Client: The target is the bacterial transcriptional repressor NrdR: MRCPFCRGDDSRVVDSREVEDGQAIRRRRSCSGCGRRFTTIEELVLSVVKRSGVTEPFSREKVVRGVARACQGRPVEEDALQQLAHQVEDTVRSLGVSELPSHEVGLAILGPLRELDEVAYLRFASVYRAFSSVEDFEKEIADLRSLRGAARLPEGPEAAQGGPESKAGNGQAAGSGDPEGVKAEKSSE

The starting minibinder is: SIRRILRRLNRALYVYLIEDDDDLTAREVLERFLRREGIRDPRERRAAREHFRMLQGLFDPEDDQ

The predicted pose of the binder on its target:
Amino acid sequence: MRCPFCRGDDSRVVDSREVEDGQAIRRRRSCSGCGRRFTTIEELVLSVVKRSGVTEPFSREKVVRGVARACQGRPVEEDALQQLAHQVEDTVRSLGVSELPSHEVGLAILGPLRELDEVAYLRFASVYRAFSSVEDFEKEIADLRSLRGAARLPEGPEAAQGGPESKAGNGQAAGSGDPEGVKAEKSSE
Amino acid sequence: SIRRILRRLNRALYVYLIEDDDDLTAREVLERFLRREGIRDPRERRAAREHFRMLQGLFDPEDDQ
């Protein structure tokens, strides 16, 4: 690393810290030639290989845009989209590769999107998995319901305390179907 | 042949959602797809639009079609 002050080639690292949630390393270096210190940032290289064969750098902004499209009309804030894209970036960079097929980016989106908004997830999954019919949606919805059923209940008996809800599970089937609007009679003559 | 058209439409939507090649809306992607594929048969166009509505319209509370 060339020193920006004296242009010497010899320096040593005196401190290293992970930044950007581990996506980069900030290093403080000391020049052996002049003793001055300077800072460098080291980042991983990651490219995405599209289905056409074209490669381009991984872009967190593209993830945000694609997920925002799936979230159109949904109550999802921009901060949540940015957080999801950051999570996706962490996932794909953790694979330790320098090139990644685009379908792996889509795969990394599925889980976080499902947790963020199940309707947006269904829209994204329908394209990603090339759904051809309503039955494909039914299967996916069944899977979502299975995940909800597997979620742990809150600990603590206080959830059970809500009460004896002393309704006793007794049906509320109120069989009263007649709206008493009786007015019959403005008779005439 | 309608199945083939629908698979190609899914691929175009895949590019739109995952690879993001341009600044089009999903509806614009559908209309470009119909033009570029040369789909002129009314039955095929209707099937493509119904399929698009199944995939994308579920999530668009303001239908602008």

Consultant: Every structure and outcome here is computed, and no affinity is measured.

Client: What's the binding outcome of proline in place of the binder's Leu24, with leucine in place of Phe59?

Consultant: A large predicted reduction. Leu24 has no steady partner, while Phe59 rests against the target's Val119, Leu122 and Arg123. The variant has no reliable placement on the target, so its contacts can't show which swap is responsible. The starting sequence remains the working design.

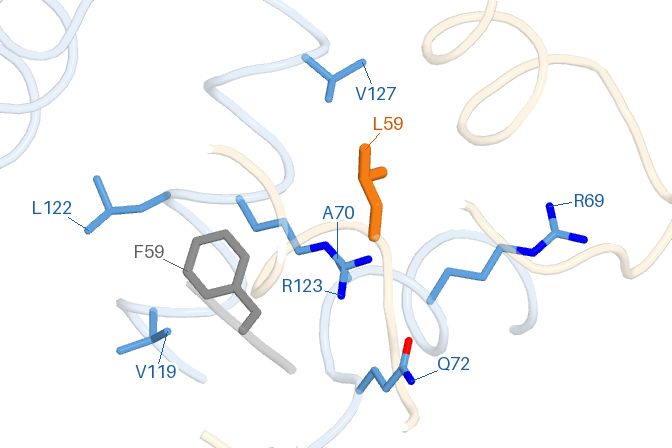
Leucine in place of Phe59, overlaid on the earlier pose near Val119, Leu122 and Arg123, with the old side chain gray, the new one orange and target residues blue. These views use one predicted model apiece and draw its polar contacts as dashes; a bond that most other predictions lack is treated as absent in the text.

Client: Would phenylalanine in place of Glu19, with tyrosine in place of Leu58, make a stronger or a weaker candidate?

Consultant: Much weaker, the model suggests, with no dependable bound structure. Glu19 hydrogen-bonds to the target's Ser102 and Arg51 backbone, which a phenylalanine ring cannot do. Leu58 lies against the target's Phe137, so extra bulk there could also matter.

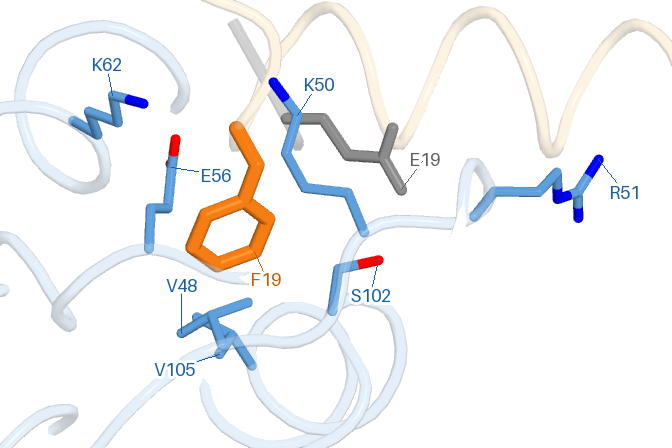
Phenylalanine in place of Glu19, near the target's Lys50, Arg51 and Ser102.

Client: Briefly: tyrosine in place of Asn10, threonine in place of His51, and binding?

Consultant: They are predicted to impair it severely. Asn10 touches the target's Ala130 and hydrogen-bonds to its Phe131 backbone, and the binder's His51 meets the target's Ser132. Tyrosine may be too large for that spot, but the new arrangement is too uncertain to tell.

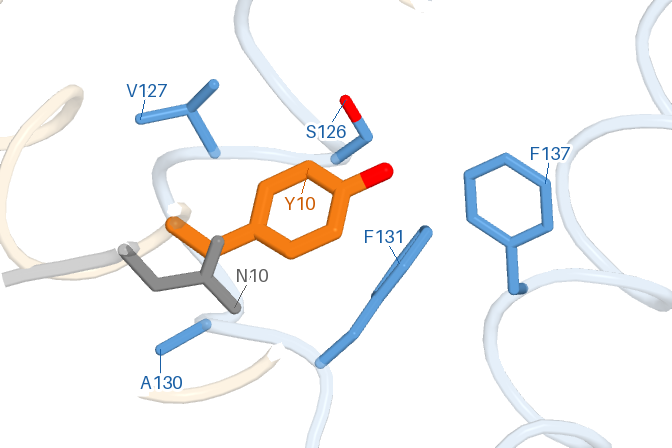
Tyrosine in place of Asn10, near the target's Ala130 and Phe131.

Client: Your verdict on aspartate in place of Arg11, with glycine in place of Asp20: a help, a hindrance or neither?

Consultant: A big help, as modelled, and both swaps enter the working design. Arg11, on the first helix, puts a positive charge beside the target's Arg51; aspartate turns that likely repulsion into a salt bridge. In the following loop, Asp20 only grazes the target's Arg69, whereas Gly20 makes a backbone hydrogen bond to its Arg65, perhaps because glycine bends more freely.

The binder's Asn10 now bonds to the target's Val127 backbone, and its Ile18 reaches that valine too. Neither swap can take sole credit.

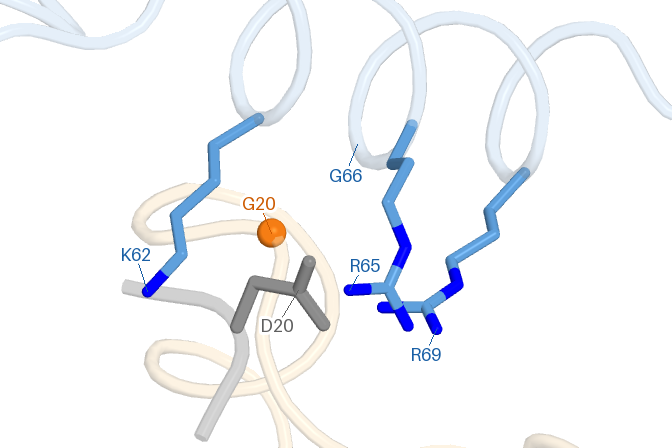
Glycine in place of Asp20, near the target's Arg65 and Arg69.

Client: What comes of glutamate in place of Tyr14, with glycine in place of Asp21?

Consultant: A steep drop in predicted binding, with no trustworthy pose. Tyr14 leans on the target's Arg51 and hydrogen-bonds to its Ser102 and His103 backbone. Asp21 forms salt bridges with the target's Lys50 and Lys62. Losing either the ring or that charge could be costly.

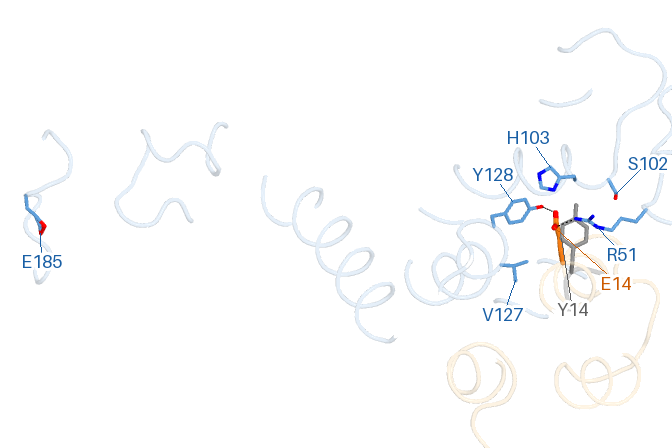
Glutamate in place of Tyr14, near the target's Arg51, Ser102 and His103.

Client: Is the candidate stronger or weaker with phenylalanine in place of Tyr14 and aspartate in place of Gly20?

Consultant: Weaker, by prediction. Phenylalanine keeps a ring against the target's Arg51 and touches its Ser102 and Tyr128, but without the hydroxyl, the hydrogen bonds to Ser102 and His103 disappear. Asp20 bonds through its backbone to the target's Arg69 instead of Arg65, and neighboring Asp21 loses its bridge to the target's Lys50. Both swaps may contribute, and Tyr14 and Gly20 stay.

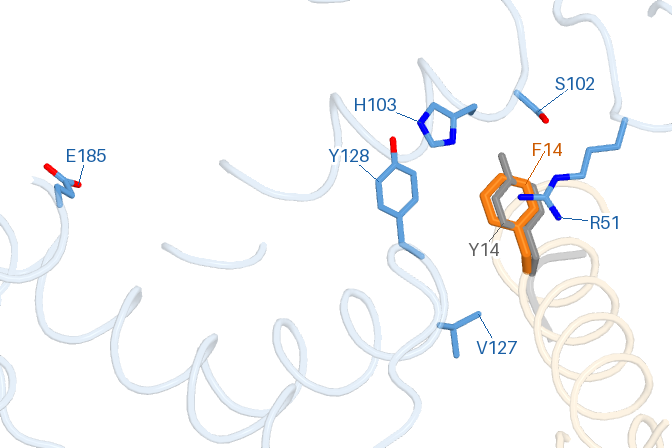
Phenylalanine in place of Tyr14, near the target's Arg51, Ser102, His103 and Tyr128.

Client: And the effect of serine in place of Asn10, with phenylalanine in place of Ile18?

Consultant: They sharply impair computed binding. Ile18 nestles among the target's Phe124, Val127 and Tyr128; phenylalanine meets Gly66 and Phe124 instead. Ser10 bonds to the target's backbone at Phe131 rather than Val127. The binder shifts, and its Tyr14 loses its hydrogen bonds. My inference is that the larger ring fits this hydrophobic patch poorly, though serine may share the blame.

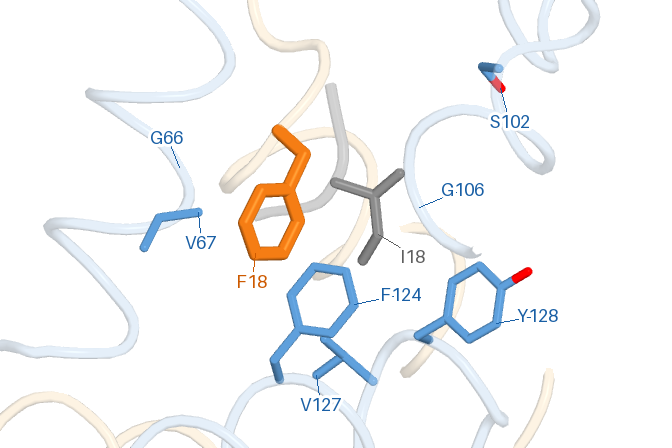
Phenylalanine in place of Ile18, near the target's Gly66, Phe124, Val127 and Tyr128.

Client: How do you judge aspartate in place of Glu19, with asparagine in place of Asp21?

Consultant: A major hindrance, according to the prediction. Asp19 forms a salt bridge with the target's Lys50 but loses glutamate's hydrogen bonds to the target's Arg51 and Ser102, probably because it is a carbon shorter. Neutral Asn21 hydrogen-bonds to the target's Lys62 but gives up the lysine salt bridges. Even close chemical relatives can differ importantly in reach and charge.

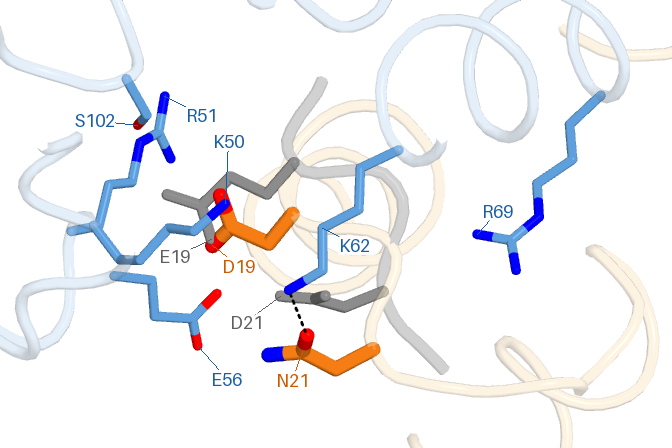
Aspartate in place of Glu19 and asparagine in place of Asp21, near the target's Lys50, Arg51, Lys62 and Ser102.

Client: What's the outcome of alanine in place of Glu19, with tyrosine in place of Phe59?

Consultant: A large reduction in expected binding, and the model cannot place the binder with confidence. Alanine has no carboxylate for the target's Arg51 backbone and Ser102, which fits the earlier losses involving Glu19. Phe59 sits against the target's Arg123; the effect of adding a hydroxyl there is unresolved.

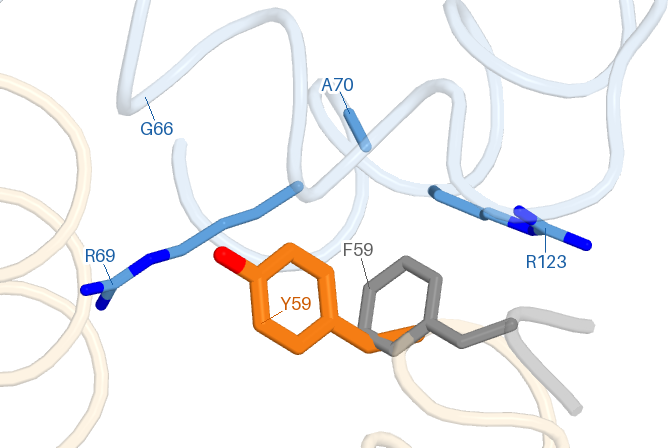
Tyrosine in place of Phe59, near the target's Arg69, Ala70 and Arg123.

Client: Would isoleucine in place of Asn10, with alanine in place of His51, be stronger or weaker?

Consultant: Far weaker, the prediction says. Ile10 touches the target's Val127 and Ala130 but cannot replace asparagine's hydrogen bond. On the third helix, Ala51 loses histidine's contact with the target's Ser132. The binder moves, and its Met54 leaves the target's Ser133 and Phe137, so the small contacts at positions 10 and 51 may help keep it aligned.

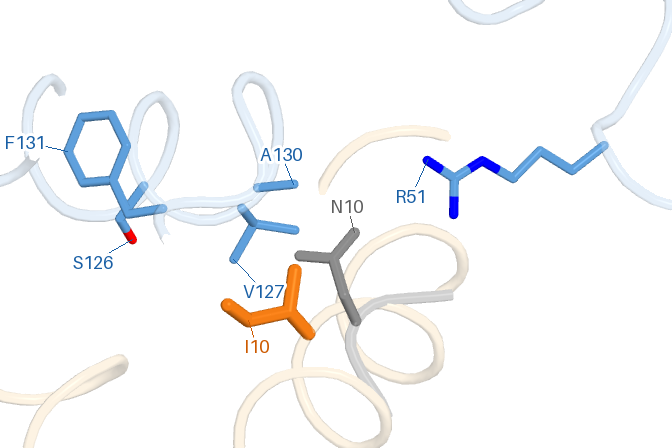
Isoleucine in place of Asn10, near the target's Val127 and Ala130.

Client: In short: arginine in place of Asn10, aspartate in place of Glu19?

Consultant: They impair predicted binding heavily, leaving no credible pose. A long, charged arginine may be a poor substitute for a compact amide beside the target's Val127 backbone. The shorter Asp19 may again fall short of the target's Ser102. The step doesn't separate these explanations.

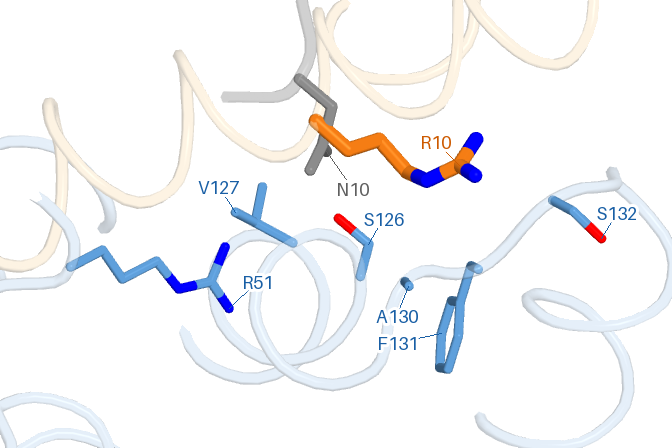
Arginine in place of Asn10, near the target's Val127, Ala130 and Phe131.

Client: Do tryptophan in place of Tyr16 and isoleucine in place of Phe59 help or hinder?

Consultant: They help, in the model, and both join the working design. Trp16 keeps tyrosine's contact and backbone hydrogen bond with the target's Arg69, and its broader ring may suit arginine's flat, charged end. Ile59 leaves the target's Arg123 for its Gln72, while the binder's Gln56 gains a hydrogen bond to the Arg123 backbone. The contacts don't establish which swap matters more.

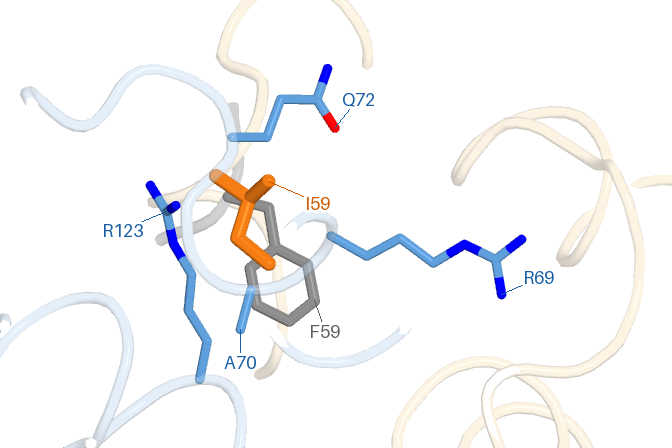
Isoleucine in place of Phe59, near the target's Gln72 and Arg123.

Client: What happens to binding with proline in place of Leu17 and methionine in place of Gln56?

Consultant: It is predicted to fall a long way, with no convincing bound arrangement. Leu17 lies against the target's Arg69, Ala70, Phe124 and Val127. Proline offers less hydrophobic reach and tends to break helices, making it the likelier culprit, although methionine also removes Gln56's hydrogen-bonding side chain.

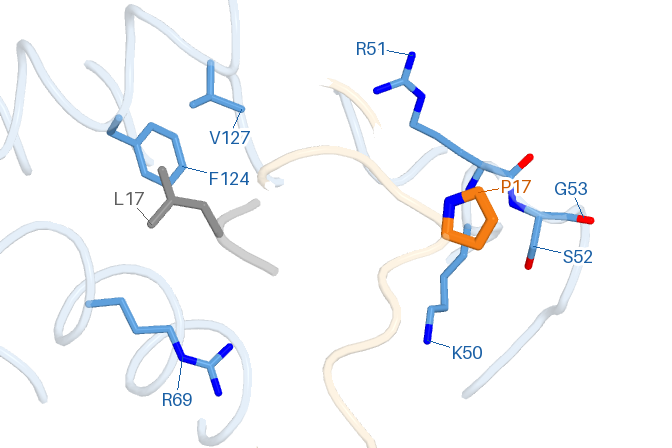
Proline in place of Leu17, overlaid on the earlier pose near the target's Arg69, Phe124 and Val127.

Client: Would methionine in place of Gln56, with valine in place of Ile59, give a stronger or a weaker candidate?

Consultant: Stronger, the model indicates, so the working design takes both. Met56 lies along the target's Arg123 and hydrogen-bonds to it through its own backbone; a flexible nonpolar chain plausibly suits arginine's hydrocarbon stem. Val59 loses the contact with the target's Gln72 and finds no steady replacement. Neither swap is isolated, but Met56 is evidently tolerated, which points further toward proline in the previous step.

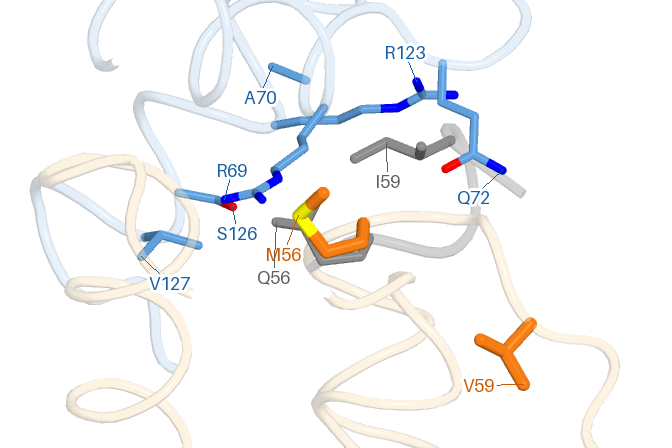
Methionine in place of Gln56 and valine in place of Ile59, near the target's Gln72 and Arg123.

Client: Briefly: tryptophan in place of Asp11, arginine in place of Tyr14?

Consultant: They greatly impair modelled binding. Trp11 touches the target's Arg51 but forfeits the salt bridge. Arg14 reaches the target's Tyr128, yet loses tyrosine's hydrogen bonds and brings a positive charge close to Arg51. Together they probably turn attraction into repulsion there.

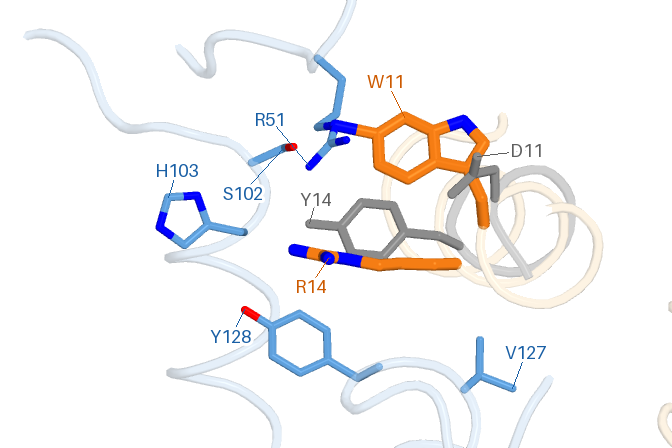
Tryptophan in place of Asp11 and arginine in place of Tyr14, near the target's Arg51, Ser102 and Tyr128.

Client: Your verdict on aspartate in place of Tyr14, with glycine in place of Leu17?

Consultant: A severe predicted hindrance, with no settled pose. Aspartate might suit the target's Arg51 in charge, but it lacks tyrosine's ring and reach toward the target's Ser102 and His103. Glycine removes the side chain that meets the target's Phe124 and Val127, and may loosen the helix.

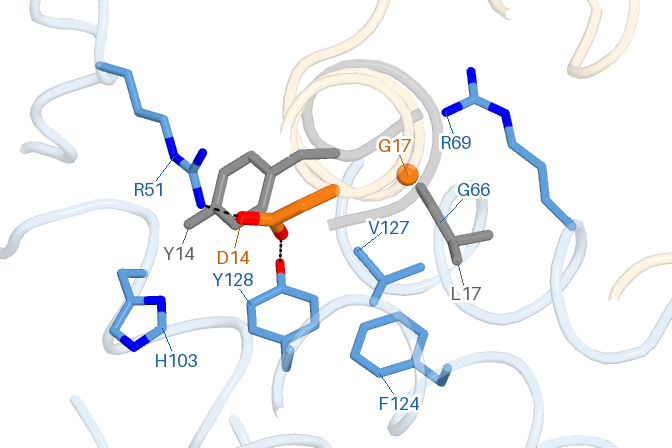
Aspartate in place of Tyr14 and glycine in place of Leu17, near the target's Arg51, His103, Phe124 and Val127.

Client: Which design comes out best overall?

Consultant: The one carrying Asp11, Trp16, Gly20, Met56 and Val59. Its predicted binding is far better than the start's, and its interface is confidently modelled: SIRRILRRLNDALYVWLIEGDDDLTAREVLERFLRREGIRDPRERRAAREHFRMLMGLVDPEDDQ

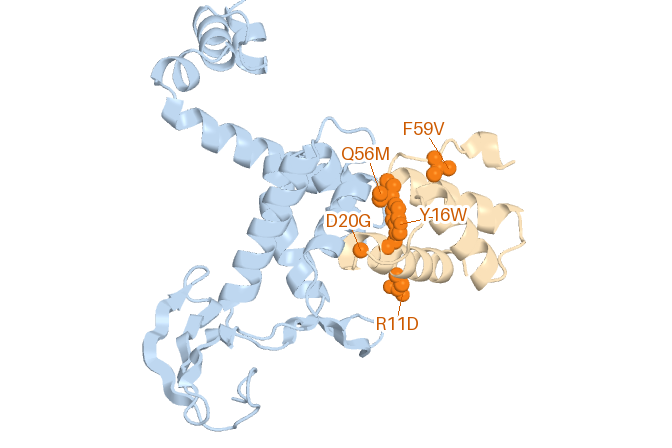
The whole final complex, with the target pale blue, the binder pale orange and side chains that differ from the start as orange spheres.

Client: So what does this target want from a binder?

Consultant: The swaps come in pairs, so individual preferences are inferences. The predictions favor a first helix with aliphatic Leu17 and Ile18 against the target's Phe124 and Val127, and aromatic Trp16 beside its Arg69. Around these, they favor well-placed hydrogen bonds: Asn10 to the target's Val127 backbone, Tyr14 to its Ser102 and His103, and Glu19 to its Arg51 backbone and Ser102.

They also favor acids facing the target's positive charges, Asp11 at Arg51 and Asp21 at Lys50 and Lys62, with a flexible Gly20 in the loop. On the third helix, the binder's His51, Met54 and Leu55 cover the target's Ser132, Ser133 and Phe137, while Met56 meets its Arg123. Position 59 needs no aromatic ring.

They argue against positive charge near the target's Arg51 and, in the binder, against proline or glycine at 17, extra bulk at 18, shortening Glu19, neutralizing Asp21, and replacing Asn10 or Tyr14.